Side-chain swaps in a nanobody against a Rhizobiaceae tail assembly chaperone

The starting design was a 117-residue nanobody, modelled with its framework and CDR2 and CDR3 loops against the tail assembly chaperone E/41/14-like protein from Rhizobiaceae. The structures and binding outcomes described here were all computed rather than measured.

Target sequence: MTTIKLSTPVEHSGVTYSEISFDDPTVGDLAAADLVKGETHQMLAVLSSMSGVPIPALKKIKAKEFAKFSKAIDLGNEPEPTTGE

Starting nanobody: QVQLQESGGGLVEAGGSLRLSCLGSGLTSSIIFLGWFRQAPGKEREFVASIKRISGSTNYADSVKGRFTISRDNAKNTVYLQMSSLKPEDTAVYYCAGGNLFDIDVWGQGTQVTVSS

A model of the two together, with the target as the first chain:
């Protein structure tokens, strides 16, 4: 379980998000990428599925903070190991 | 029409437990998660917990992790929030909600939870 605190809270549909919490992605979370087009929206769809936070709220997060979320997805969907190959 | 009805709120001492229920009716296939949100007086509404309708996967706000458990009974179209180790800062109106990746489409009317010290 990862929690990322937002230095600038975001608001959507009357809900204010000062943090985004999620577990490692499941295959079902990764499949959420199929519902949208574009690399960034696909990442947002996966994050939305992992966290329960709608994509419009995630889109309001400052770009500087977005790197934290890319790392969280990477942790749950690690690249293939390059050991010995 | 999609409707959500909460119940189970009340007054409880710190350290106590409460179980909230959320009865859903008319839920469409576009609703992929059901969840709980809360709003304390003078504060903004915040996420508490969610559960995916098909997979049953759960997610929790950091402040309630280990103390609250969201669950469901699909036969009764009901979602539960089991709250344990309650603290005064958990005092709020608790809302059941349903949505998808793109929006929160439906809200319940809310049920008051008051935790005394």
């Amino acid at each position: 379980m990862t929690t990322i605190k937002l230095s600038t809270p975001v608001e959507h549909s009357g809900v204010t998000y000062s943090e985004i919490s999620f577990d490692d992605p499941t295959v079902g979370d990764l499949a959420a990428a199929d519902l949208v087009k574009g690399e960034t929206h696909q990442m947002l769809a996966v994050l939305s599925s992992m966290s329960g936070v709608p994509i419009p709220a995630l889109k309001k997060i400052k770009a500087k903070e977005f790197a934290k979320f890319s790392k969280a997805i990477d942790l749950g969907n690690e690249p293939e190991p390059t050991t010995g190959e | 029409q999609v409707q959500l009805q909460e119940s189970g709120g009340g007054l409880v001492e710190a350290g106590g437990s409460l179980r909230l229920s959320c009865l859903g009716s008319g839920l469409t296939s576009s609703i992929i998660f059901l969840g709980w949100f809360r709003q304390a007086p003078g504060k903004e509404r915040e996420f508490v917990a969610s559960i995916k309708r098909i997979s049953g996967s759960t997610n929790y706000a950091d402040s309630v992790k280990g103390r609250f458990t969201i669950s469901r009974d699909n036969a009764k179209n009901t979602v539960y929030l089991q709250m344990s180790s309650l603290k005064p800062e958990d005092t709020a109106v608790y809302y059941c909600a349903g949505g998808n990746l793109f929006d929160i489409d439906v809200w319940g009317q809310g049920t008051q939870v008051t935790v005394s010290s």

Numbering is sequential along each chain rather than by an antibody scheme. Framework residues F37, R45 and W107 packed on V15 in a target strand, while E44 and R45 hydrogen-bonded to target T16. CDR2 reached target D29 and S49 through K52, and CDR3 spanned target H12, V36 and the stretch from S48 to I55. Each variant was built on and compared with the incumbent, the best design up to that point. Swaps always refer to the nanobody.

L101V, in CDR3, was predicted to leave binding about unchanged. Leucine had packed on the target's helical S48 and S49 and formed a backbone hydrogen bond with I55. The shorter valine kept these contacts, added a backbone bond to S48 and packed on I55, while the binder's F102 lost its packing there. The changes may have cancelled, and the starting design remained the incumbent.

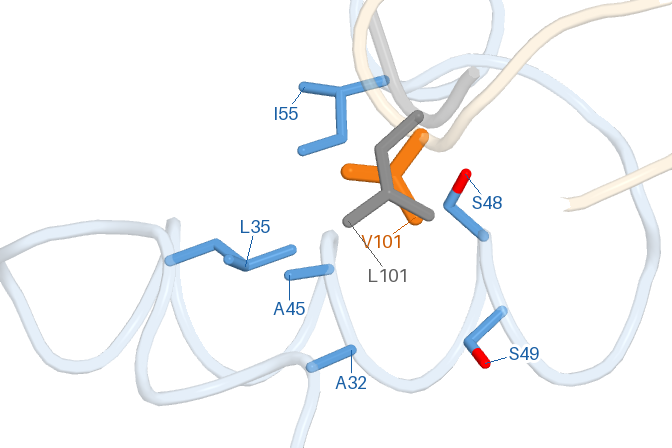
L101V near target S48, S49 and I55, with the old side chain gray, the new one orange and target residues blue. Throughout, dashed lines are the polar contacts of just the one model drawn; the text goes by what most predictions agree on, which may be fewer bonds.

Together, N59M in CDR2 and F102I in CDR3 were predicted to diminish binding sharply. N59 had hydrogen-bonded to the backbone of target S21 and M50, which a methionine side chain cannot do, and F102 had packed on target V36 and I55. The variant could not be placed reliably, and this pairing did not separate the two effects.

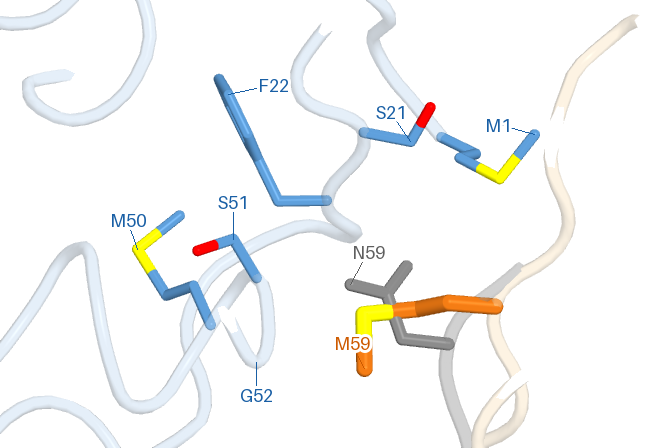
N59M near target S21, M50 and S51.

The CDR3 swap I104V was predicted to diminish binding. Isoleucine had rested on P54 in a target loop, whereas valine, one carbon smaller, only grazed P54 and Y17. The shorter reach probably cost more than the binder's D62 gained by newly packing on target E19.

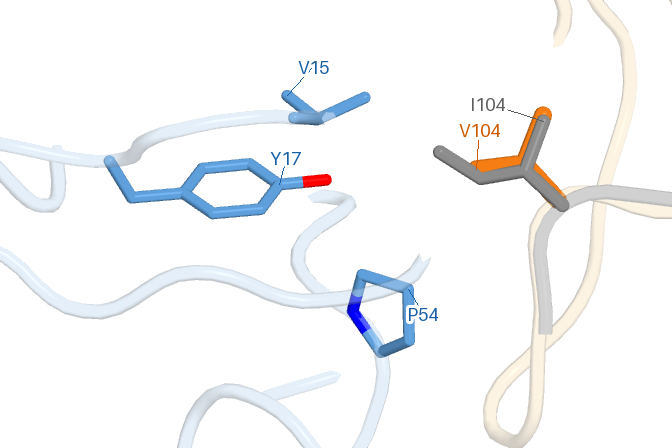
I104V near target V15, Y17 and P54.

F102I alone was predicted to diminish binding greatly. With the ring that had covered target V36 and I55 removed, no dependable binding arrangement emerged. Isoleucine is also nonpolar, so ring size or shape seemed to matter. This swap could have accounted for the earlier pair's loss, leaving the effect of N59M unknown.

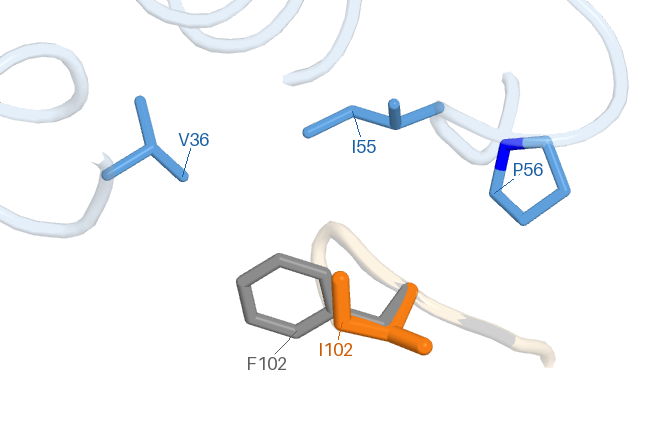
F102I near target V36, I55 and P56.

For L101F, predicted binding was severely diminished, and the nanobody's position became uncertain. A rigid ring may have been too bulky to sit against target S48 and S49 while preserving the backbone bond to I55.

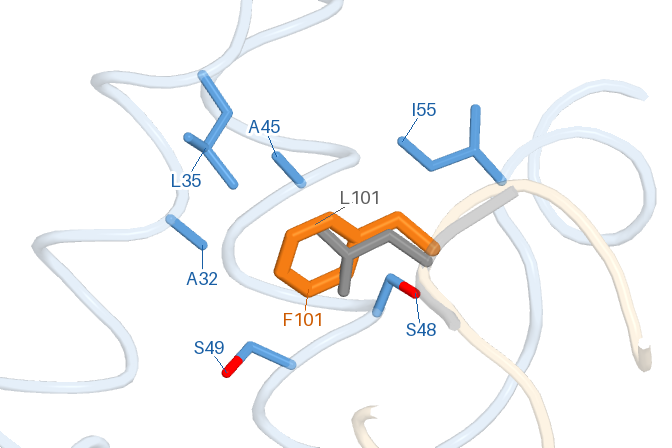
L101F near target S48, S49 and I55.

L101A was also predicted to diminish binding heavily, again without a convincing complex. A lone methyl group presumably left too little surface to pack on target S48 and S49. Alongside valine and phenylalanine, this suggested a narrow size range for the site.

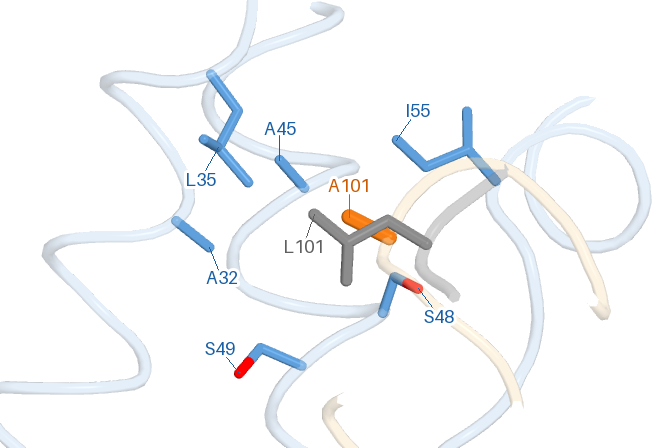
L101A near target A45, S48, S49 and I55.

With D103S, in CDR3, predicted binding stayed about level. Aspartate had hydrogen-bonded to target H12 and S13, while serine only brushed H12 and P54, and the binder's E44 came near the like-charged target E11. The aspartate's bonds therefore appeared dispensable, but the incumbent was retained.

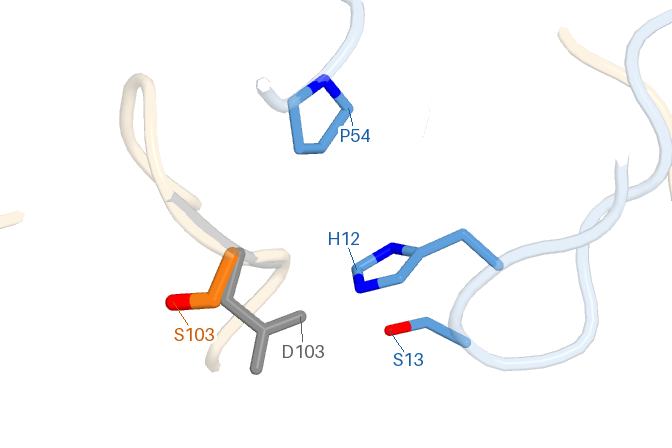
D103S near target H12, S13 and P54.

D103W was predicted to diminish binding by a wide margin, and no trustworthy placement was found. Since serine had been tolerated without the bonds to target H12 and S13, the bulk of tryptophan was the likelier cause.

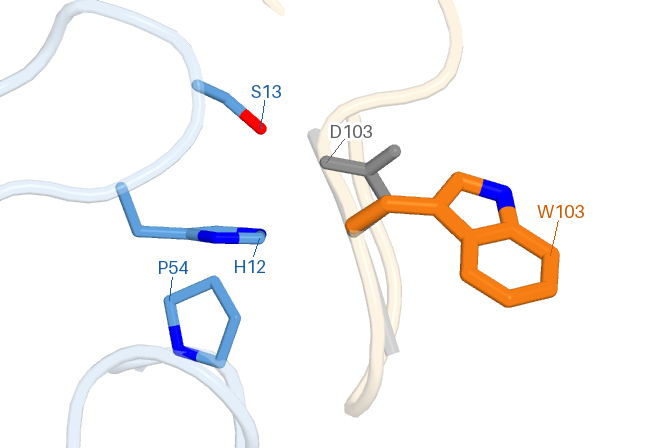
D103W near target H12, S13 and P54.

Combining K52R in CDR2 with F102Y was predicted to diminish binding. Arginine stayed on target S49 and reached M50 but lacked lysine's salt bridge with D29. Tyrosine kept the packing on target I55 but not V36, and the binder's I104 lost its packing on P54. Either swap could have been responsible.

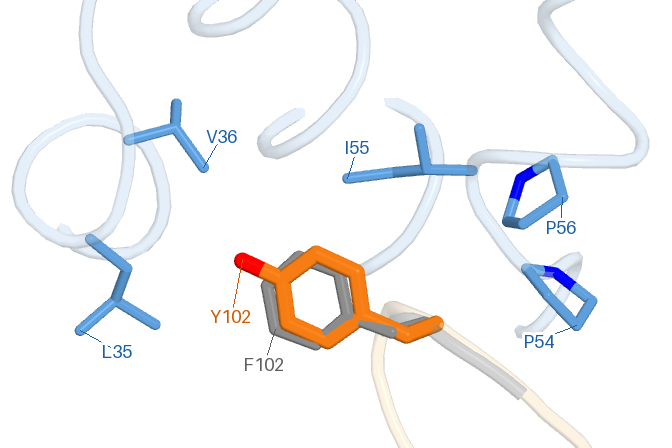
F102Y near target L35, V36 and I55.

Predicted binding was diminished by L101M. The longer, unbranched methionine kept the backbone bond to target I55 but packed on L35, A45 and I55 instead of S48 and S49. These nonpolar contacts apparently did not make up for leucine's fit against the serines.

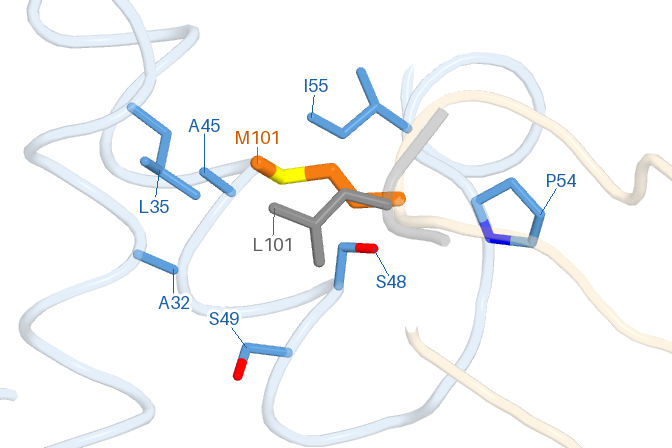
L101M near target L35, A45, S48, S49 and I55.

F33W, in CDR1, was predicted to boost binding, and this variant became the incumbent. Both rings made only glancing contact with G52 in a target loop, and the binder's I104 lost its packing on target P54, so the swap's own contacts did not explain the gain. In this model, the binder's K52 also bonded to the side chain of target S49, and L101 made a backbone bond to S48.

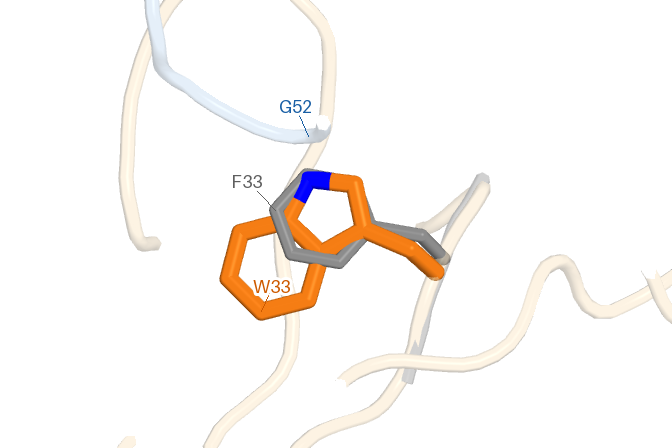
F33W near target G52.

On this background, F102L was predicted to diminish binding markedly. Phenylalanine had packed on target V36 and I55, but leucine merely skimmed H12, P54, I55 and P56. As with isoleucine, an aliphatic chain seemed unable to replace the broad, flat ring.

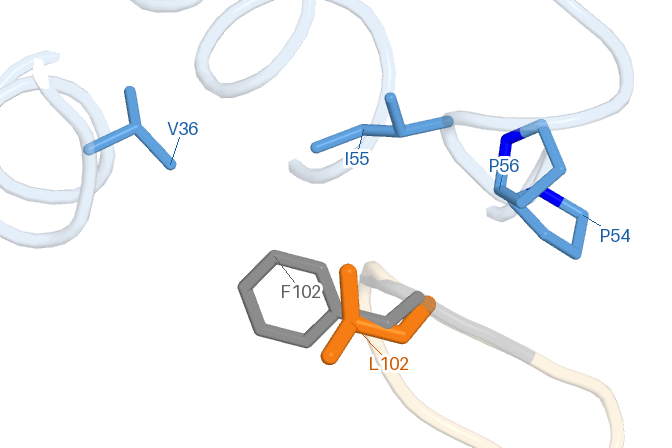
F102L near target V36, P54, I55 and P56.

D103Y produced a steep drop in predicted binding. Tyrosine gave up the bonds to target H12 and S13 and sat only loosely by H12 and P54. The binder's L101 gained packing on target I55, but K52 lost its side-chain bond to S49. Like tryptophan, this ring may have been too large for the position.

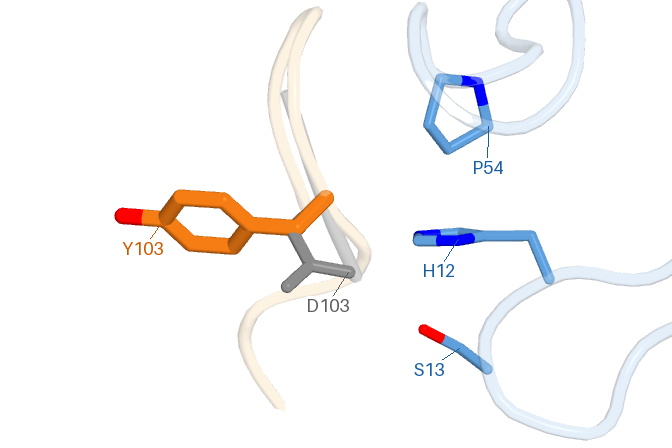
D103Y near target H12, S13 and P54.

The pair L101A and F102Q was predicted to diminish binding drastically, leaving the mode of binding unresolved. It removed both the leucine on target S48 and S49 and the ring on V36 and I55. L101A had already been damaging alone, so the polar glutamine could not be judged separately.

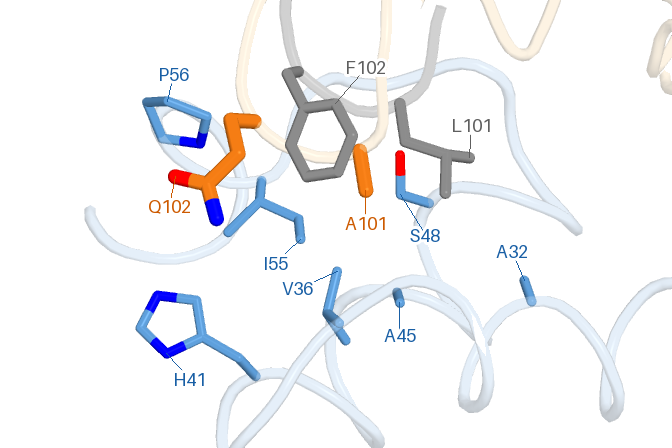
L101A and F102Q near target V36, A45, S48 and I55.

K52S was predicted to diminish binding strongly, and the model gave no reliable docking position. Lysine had formed a salt bridge with target D29 and bonded to both the backbone and side chain of S49. Short, uncharged serine probably could not bridge these residues. The arginine variant had also lacked the salt bridge, although it carried another swap.

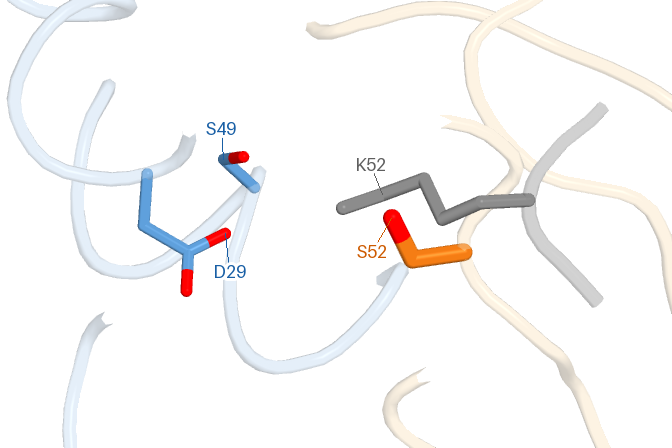
K52S near target D29 and S49.

I32E in CDR1, combined with L101V, was predicted to boost binding, and both swaps joined F33W in the incumbent. Neither isoleucine nor glutamate at binder position 32 touched the target consistently. Valine kept leucine's contacts and added packing on target I55, while the binder's I104 regained P54. Because L101V had been neutral on the starting design and I32E was not tested alone, neither could be given the credit.

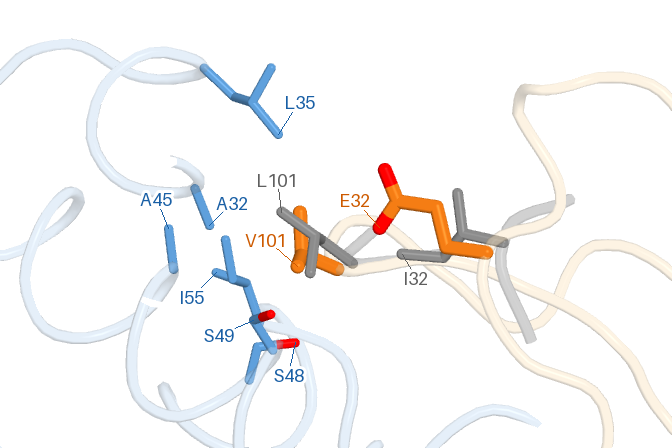
L101V and I32E, with target S48, S49 and I55.

Repeated on this incumbent, F102I was again predicted to diminish binding sharply. Phenylalanine now packed on the target's helical L35 and neighbouring V36. Isoleucine lost that packing and lay only lightly against P54, I55 and P56, suggesting that the ring was still needed.

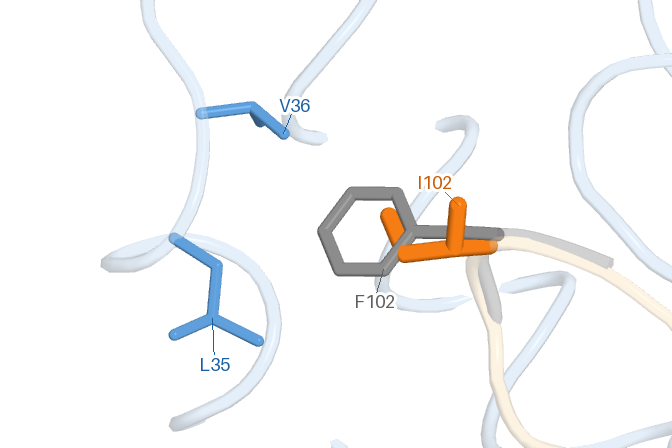
F102I near target L35 and V36.

The best design overall carried I32E, F33W and L101V. It was predicted to bind far better than the start, with moderate confidence in its modelled interface.

Final nanobody: QVQLQESGGGLVEAGGSLRLSCLGSGLTSSIEWLGWFRQAPGKEREFVASIKRISGSTNYADSVKGRFTISRDNAKNTVYLQMSSLKPEDTAVYYCAGGNVFDIDVWGQGTQVTVSS

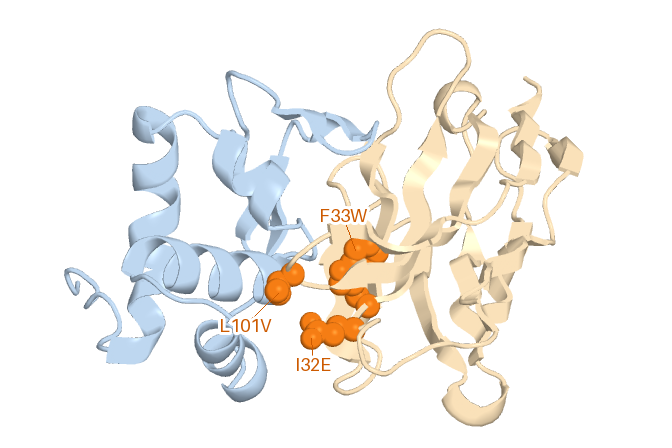
The final complex, with the target pale blue, the nanobody pale orange and the changed side chains as orange spheres.

For this target, the predictions favored a medium, branched aliphatic residue at binder position 101, valine or leucine, packed on target S48 and S49 with a backbone bond to I55. They favored phenylalanine at binder position 102 against target V36 and its nonpolar neighbours, lysine at 52 bridging D29 and S49, and isoleucine over valine at 104 on P54. Position 103 accepted a small polar residue, aspartate or serine. In CDR1, tryptophan at 33 was favored for unclear reasons, and glutamate at 32 was supported only together with valine at 101. The framework contacts with target V15 and T16 persisted but were never tested. The predictions argued against alanine, methionine or phenylalanine at 101, isoleucine or leucine at 102, large rings at 103 and serine at 52.